# Mutating a minibinder against a bacterial polysaccharide export protein

A phenylalanine on a short helical stretch, flanked by loops bearing prolines, leucines and acidic residues, marked the binding site on this target, a bacterial polysaccharide export outer membrane protein. The binder was a helical miniprotein of 94 residues. All structures and binding changes described here were computed, and none was confirmed by measurement.

Target sequence: MTRRRMVGLWMLLTAVALWAACTPAGAQESAPAGDYLIAPGDTLEISVYGEPDLVRELVVRPDGKVSFPLVGDMEVAGKTTAQVKEMVERQVRPFIPSANATAIVTQLGSLQFYVIGRVNKPGMFNVSKPLSVLEALALAGGTTPFAKEDRILIIRGTGKNTTKIRFNLKDIKEGKHLGQNIVLERQDVVVVP

Starting binder: MSSKEIIEKLKYYQKELEKLKNFDDVAEIIKFLEKIVKEMKEENNPDFDWFIKLIEAVIKKLEKNPNSREVLKIFFRNFHRETKKFERKYEAQQ

A model of the two together, with the target as the first chain:
Amino acid sequence: MTRRRMVGLWMLLTAVALWAACTPAGAQESAPAGDYLIAPGDTLEISVYGEPDLVRELVVRPDGKVSFPLVGDMEVAGKTTAQVKEMVERQVRPFIPSANATAIVTQLGSLQFYVIGRVNKPGMFNVSKPLSVLEALALAGGTTPFAKEDRILIIRGTGKNTTKIRFNLKDIKEGKHLGQNIVLERQDVVVVP
Amino acid sequence: MSSKEIIEKLKYYQKELEKLKNFDDVAEIIKFLEKIVKEMKEENNPDFDWFIKLIEAVIKKLEKNPNSREVLKIFFRNFHRETKKFERKYEAQQ
Repeated sequence: MTRRRMVGLWMLLTAVALWAACTPAGAQESAPAGDYLIAPGDTLEISVYGEPDLVRELVVRPDGKVSFPLVGDMEVAGKTTAQVKEMVERQVRPFIPSANATAIVTQLGSLQFYVIGRVNKPGMFNVSKPLSVLEALALAGGTTPFAKEDRILIIRGTGKNTTKIRFNLKDIKEGKHLGQNIVLERQDVVVVP
Repeated sequence: MSSKEIIEKLKYYQKELEKLKNFDDVAEIIKFLEKIVKEMKEENNPDFDWFIKLIEAVIKKLEKNPNSREVLKIFFRNFHRETKKFERKYEAQQ
């Protein structure tokens, strides 16, 4: 009994440490929900304080890059504006000792997603802002009769890198499990069986 | 070398560097900048180290992208700013 209690206490302590490392769902919110990631087609304004020649409004190219004076091509897709600010400051520092940059998204590019299956308006949708699954279904005119609303899937990625995210519209209609009303990413496919 | 002499030398180099406005050929600009770097290195003074590194970075940028006039504008502005910083530091020590 005493040896099993010490093992249980050790397992509890290691489980707490592993819990903090493995299930920091609260601690693994290292990327807060709502941080916008720059995408191709977005328009950025990038400036360096005190440098009138280092002010640009740039459209993110299909390859995910912009060209900025002194720096050249920068990969900005998949980064936050804070990360772009730091990239610019680091790159211009040889010329500007105390560089202070600003990066903002002035216009969102188009965001494409697909709704297929038993909806009134199946097809490709092109929007200028992120939409939730509910908003996407509303844009598609809602589900048709005989739709399996408890078996909706969001398919993300392609081939072997495909993620399937379940969405139960019946739960949502009952005010349950509202956290499943996630924001769609580019190229997501909402399937209403 | 005294702080006053350093300031006078930096102002001399700044005036010499303004001659770049008369150059159209990037190869001539690079050669002139290399001449200035050589002269500044011969001063053998750590207070010029940042200015030397700045000019060397400009040379490297122009070698990679010869049509980047923006690098010269930024260069002149920041050379002047750092000279003024040095000048104010000297005045504050008086």

The binder's third helix lay against that phenylalanine, Phe95, while its fourth reached the target's acidic Glu51 and Asp53. Each mutant was made from the best design so far, the parent, and compared with it. All mutations were in the binder.

## A57M/R77M

Binder Ala57 rested against target Phe95, and binder Arg77 formed salt bridges with Glu51 and Asp53 while touching Pro52. With A57M/R77M, the binder was predicted to hold the target far less firmly.

No reliable bound arrangement emerged, and the parent stayed. Methionine could have crowded Phe95 at position 57 and could not replace the charge at 77, so either mutation might have been responsible.

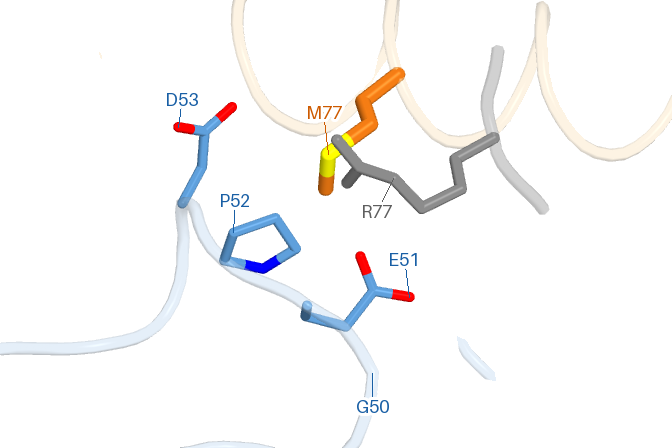
R77M beside target Gly50, Glu51, Pro52 and Asp53, with the old side chain gray, the new one orange and target residues blue. Dashes in these pictures mark polar contacts in a single prediction; only those that persist from model to model count as bonds in the text.

## K73E/E82D

Binder Lys73 made a salt bridge with target Asp53, and binder Glu82 lay against Pro97. Predicted affinity for K73E/E82D was severely compromised.

The mutant could not be placed with confidence and was dropped. Glutamate at 73 would have faced a like charge, a plausible source of repulsion, although the shorter aspartate at 82 may also have mattered.

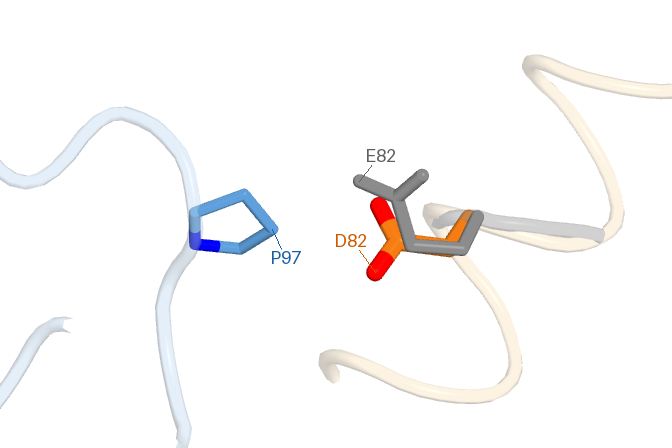
E82D near target Pro97, with the mutant overlaid on the parent's pose.

## K73H/F86L

Binder Lys73, the partner of target Asp53, was changed along with Phe86, which had no lasting contact with the target. The computed verdict on K73H/F86L was improved binding, making it the new parent.

His73 only grazed Asp53, and Leu86 made no steady contact. Binder Lys61 also lost its packing against Phe95, and binder Glu70 its salt bridge with Arg56. These contacts did not explain the gain, and neither mutation could be credited alone.

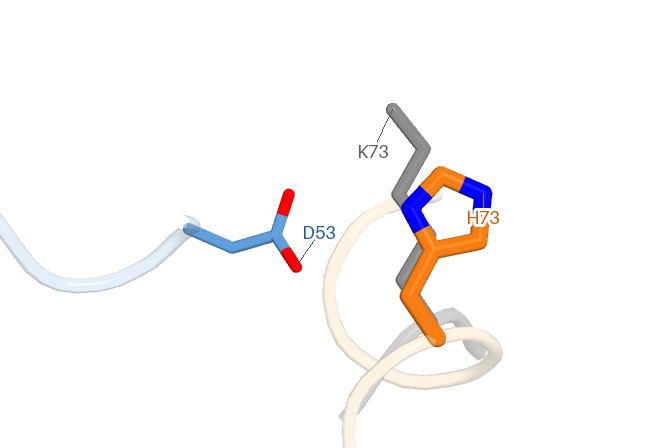
K73H beside target Asp53.

## V71A

Binder Val71 nestled against target Leu70 and Phe95. The V71A mutant was expected to bind much more weakly than the parent, which was retained.

Alanine scarcely reached Leu70 and no longer met Phe95, while neighboring binder Glu70 lost contact with Pro69. Removing two methyl groups probably left this hydrophobic corner underfilled. Because it was a lone mutation, the loss could be assigned to this position.

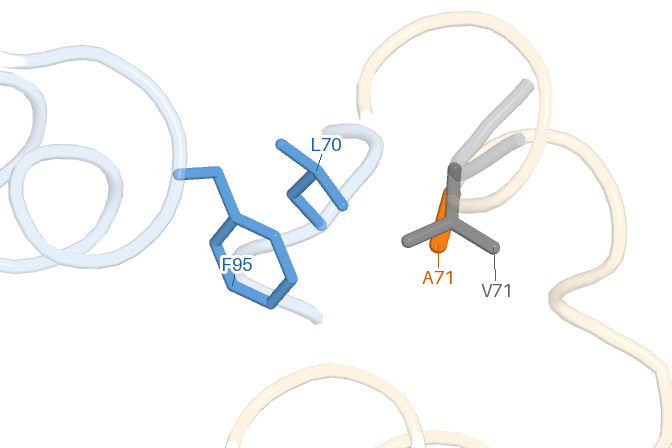
V71A with target Leu70 and Phe95.

## A57Q/R77I

Binder Ala57 still touched target Phe95, and binder Arg77 still bridged Glu51 and Asp53. With A57Q/R77I, modelled binding worsened sharply.

This mutant had no dependable docking position and was set aside. As with the methionine pair, a larger residue at 57 came with a lost charge at 77, leaving crowding and missing salt bridges as inseparable explanations.

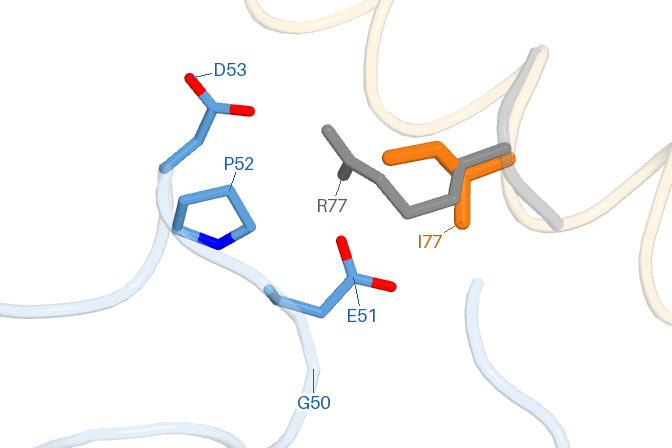
R77I near target Glu51, Pro52 and Asp53, superimposed on the parent's pose.

## L54F/V58E

Binder Leu54 and Val58, a helical turn apart, both pressed on target Phe95. Carrying L54F/V58E, the binder was predicted to grip the target far more loosely.

Its placement was uncertain, and the parent stood. Burying a carboxylate against an aromatic ring costs favorable interactions with water, and the bulkier phenylalanine at 54 may have added strain.

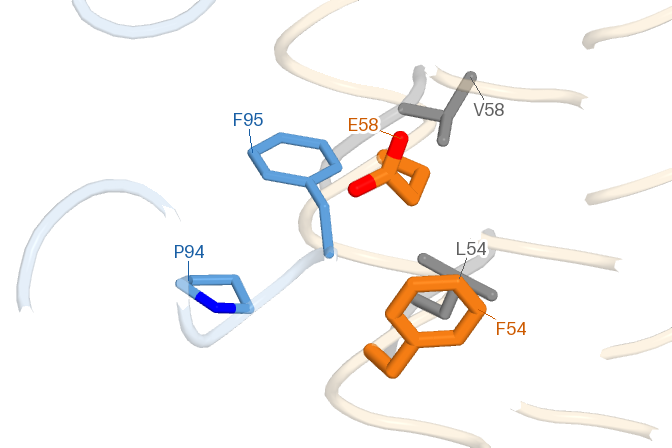
L54F/V58E beside target Pro94 and Phe95, laid onto the parent's pose.

## W50K/R81S

Binder Trp50 covered target Pro97. Binder Arg81 hydrogen-bonded to the backbone of Gly50 and paired with Glu51. Computed affinity for W50K/R81S fell steeply.

No convincing complex formed, so neither mutation was kept. Lysine lacked the flat aromatic face that suits a proline ring, and serine was probably too short to stand in for arginine.

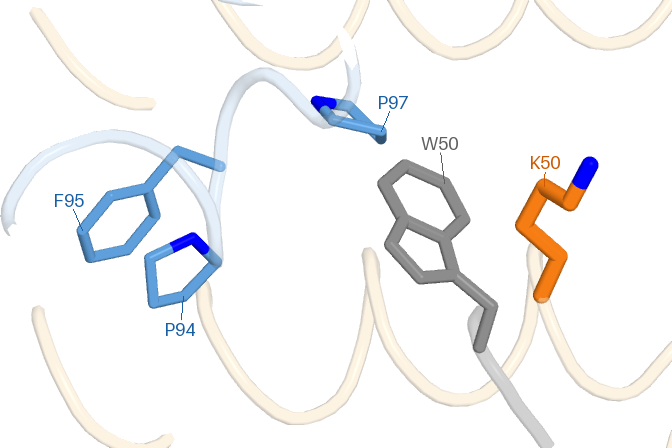
W50K near target Pro94, Phe95 and Pro97.

## N78F

Binder Asn78 hydrogen-bonded to target Glu51 while fitting against Phe95 and Ile96. The prediction for N78F was greatly reduced binding, and the parent was unchanged.

This single mutation left no trustworthy bound structure. Asparagine sat where the acidic and hydrophobic surfaces met. Phenylalanine could not donate its hydrogen bond and was probably too large for the space.

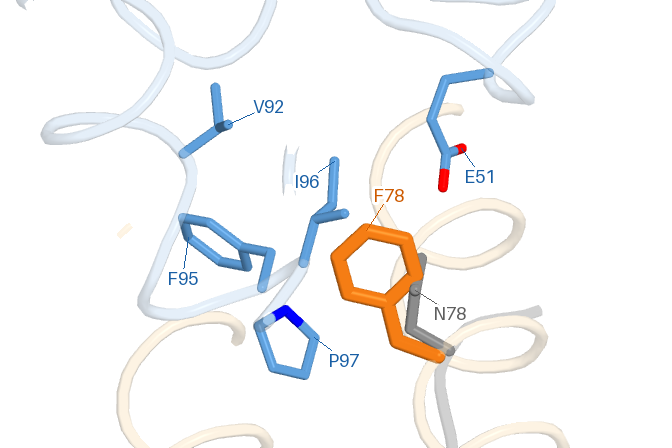
N78F among target Glu51, Phe95, Ile96 and Pro97, overlaid on the parent's pose.

## L54I/R81Y

Binder Leu54 contacted target Phe95, while binder Arg81 engaged Gly50 and Glu51. The L54I/R81Y mutant was modelled as binding far more weakly than the parent.

It too lacked a well-defined position and was discarded. Isoleucine branches closer to the backbone than leucine and may have fitted differently, while tyrosine removed the positive charge facing Glu51.

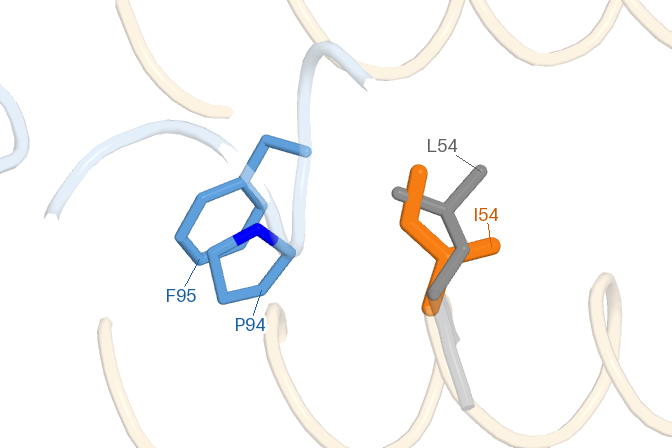
L54I beside target Pro94 and Phe95.

## W50M/A57P

Binder Trp50 and Ala57 lay against target Pro97 and Phe95, respectively. Under W50M/A57P, predicted binding deteriorated greatly.

The bound arrangement was unresolved, and the parent remained. Proline lacks the backbone amide hydrogen needed within a helix, so it may have distorted the third helix. Methionine also offered less surface than tryptophan.

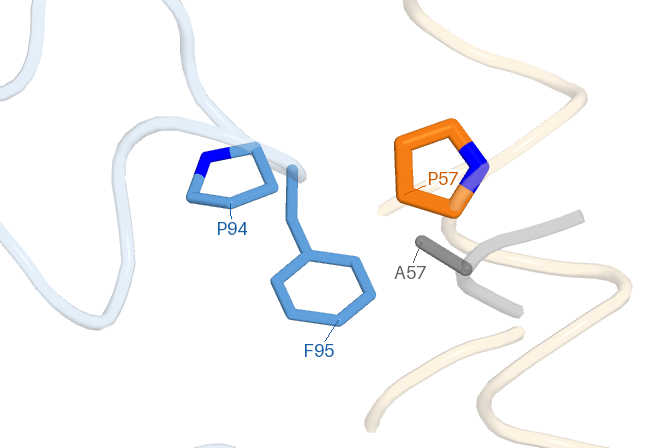
A57P next to target Pro94 and Phe95.

## V37A/E70M

Binder Val37, in the second helix, had no stable target contact. Binder Glu70 now leaned on target Asp53 and Pro69. With V37A/E70M, the binder was expected to hold the target more firmly, and both mutations were carried forward.

Met70 touched the same two residues, and Ala37 stayed clear. Binder Lys61 regained contact with Phe95, while binder Ile74 lost its contact with Leu70. Replacing an acid beside Asp53 with a flexible nonpolar chain plausibly eased repulsion, but a contribution from V37A could not be excluded.

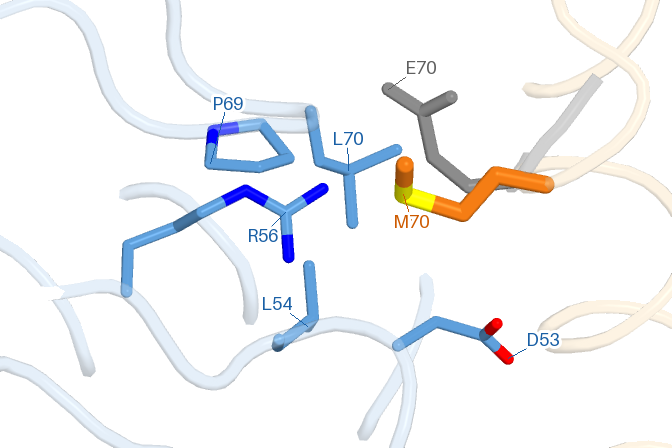
E70M among target Asp53, Leu54, Arg56, Pro69 and Leu70.

## L54F/M70F

Binder Leu54 touched target Phe95, and the new Met70 touched Asp53 and Pro69. Modelled affinity for L54F/M70F was heavily compromised, so the parent was kept.

Phe54 still met Phe95, and Phe70 spread farther, reaching target Leu54 and Leu70. Binder His73 gained a hydrogen bond to Asp53 and Ile74 regained Leu70, but binder Ala57 and Asn78 both lost Phe95. The larger rings may have disturbed the fit around that residue, outweighing the added contacts.

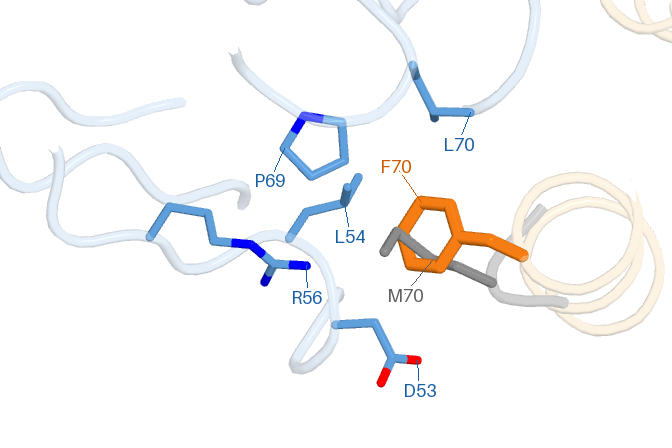
M70F among target Asp53, Leu54, Arg56, Pro69 and Leu70.

## R77N/K85Q

Binder Arg77 paired with target Glu51 and Asp53, and binder Lys85 hydrogen-bonded to Ser98. The computed verdict on R77N/K85Q was reduced binding, and it was not adopted.

Asn77 merely brushed Gly50 and Glu51, and Gln85 made no persistent contact. A new hydrogen bond from binder His73 to Asp53 apparently did not compensate. The result fitted a need for positive charge at 77, though the Ser98 bond was lost too.

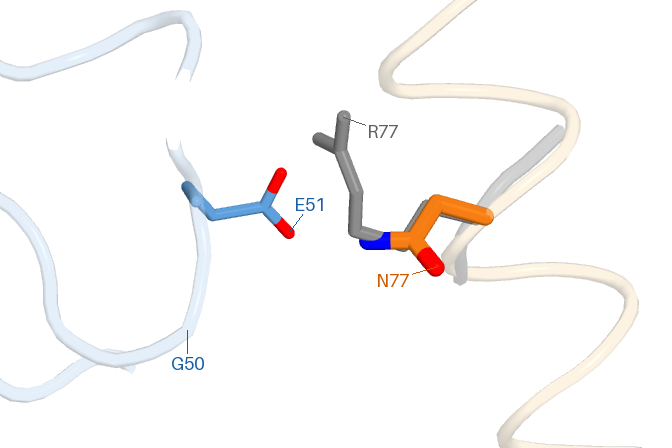
R77N near target Gly50 and Glu51, with the parent laid onto the mutant's pose.

## H73R

Binder His73 made only glancing contact with target Asp53. The H73R mutant was predicted to bind more strongly than the parent and replaced it.

Arg73 formed a salt bridge with Asp53, while binder Arg77 lost its packing against Pro52. Arginine's reach and dependable charge probably suited the aspartate better than histidine did. Charge may not have been everything, since the earlier His73 mutant had outperformed its Lys73 parent, albeit with F86L alongside.

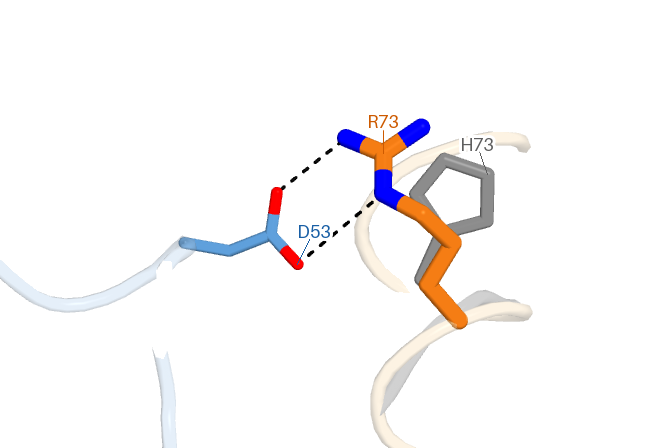
H73R beside target Asp53.

## V71M/I74E

Binder Val71 by now touched target Leu70 only lightly, while binder Ile74 sat against target Leu54 and Ile96. With V71M/I74E, expected binding worsened markedly.

No credible complex was obtained, and the parent was retained. Glutamate would have put a charge among hydrophobic side chains and near the acidic loop. Methionine at 71 may also have fitted poorly.

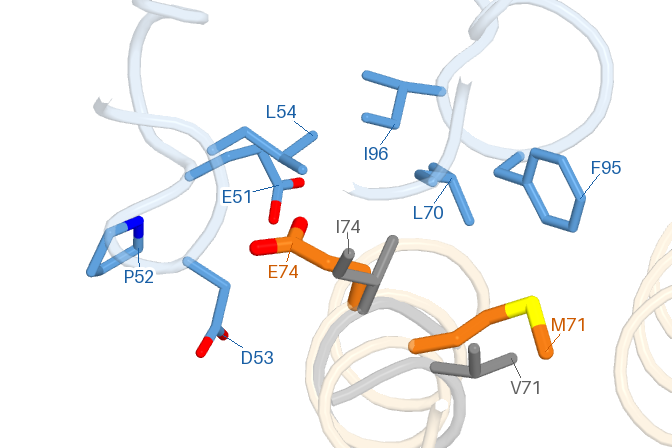
V71M/I74E near target Leu54, Leu70, Phe95 and Ile96, superimposed on the parent's pose.

## R81H/E82A

Binder Arg81 bonded to target Gly50 and Glu51, and binder Glu82 rested on Pro97. With R81H/E82A, the binder was predicted to hold the target less firmly, leaving the parent in place.

Neither new residue kept a steady contact. Like serine and tyrosine, histidine probably lacked the combination of reach and charge suited to position 81, although every replacement there came with a second mutation.

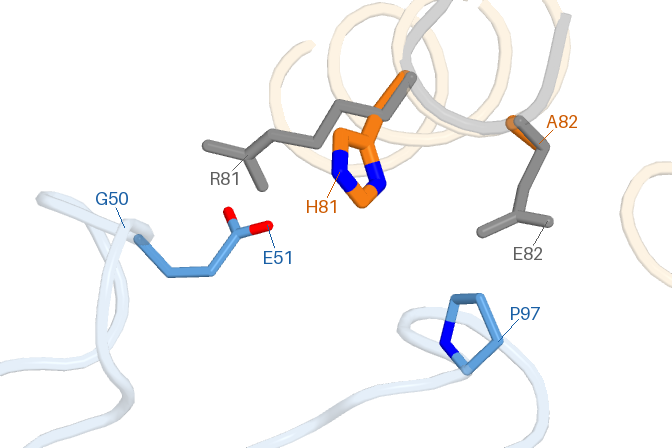
R81H/E82A with target Gly50, Glu51 and Pro97.

## What the target wanted from a binder

The best design carried V37A/E70M/K73R/F86L. It had a confidently modelled interface and was predicted to bind far better than the starting binder.

Final binder: MSSKEIIEKLKYYQKELEKLKNFDDVAEIIKFLEKIAKEMKEENNPDFDWFIKLIEAVIKKLEKNPNSRMVLRIFFRNFHRETKKLERKYEAQQ

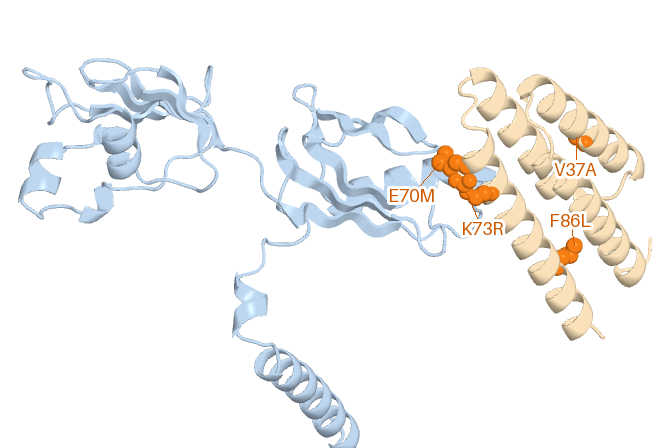
The final complex, with the target pale blue, the binder pale orange and side chains that differ from the start shown as orange spheres.

The predictions favored a closely fitted nonpolar surface around target Phe95, supplied by binder Leu54, Ala57 and Val58. Binder Lys61 joined them and hydrogen-bonded to the backbone of Leu70. Binder Ile74, Met70 and Trp50 covered neighboring hydrophobic residues, with Glu82 also resting on Pro97. Valine was preferred to alanine at 71, despite its modest final contact.

Facing target Glu51 and Asp53, the predictions favored long, positive side chains: arginines at binder positions 73, 77 and 81. A compact hydrogen-bond donor suited position 78, and binder Lys85 reached Ser98.

They argued against added bulk around Phe95, acids facing the acidic loop or hydrophobic patch, proline within the third helix, and loss of the arginines. Only the preferences at 71, 73 and 78 were isolated by single mutations, so the rest remained inferences from paired changes and modelled contacts.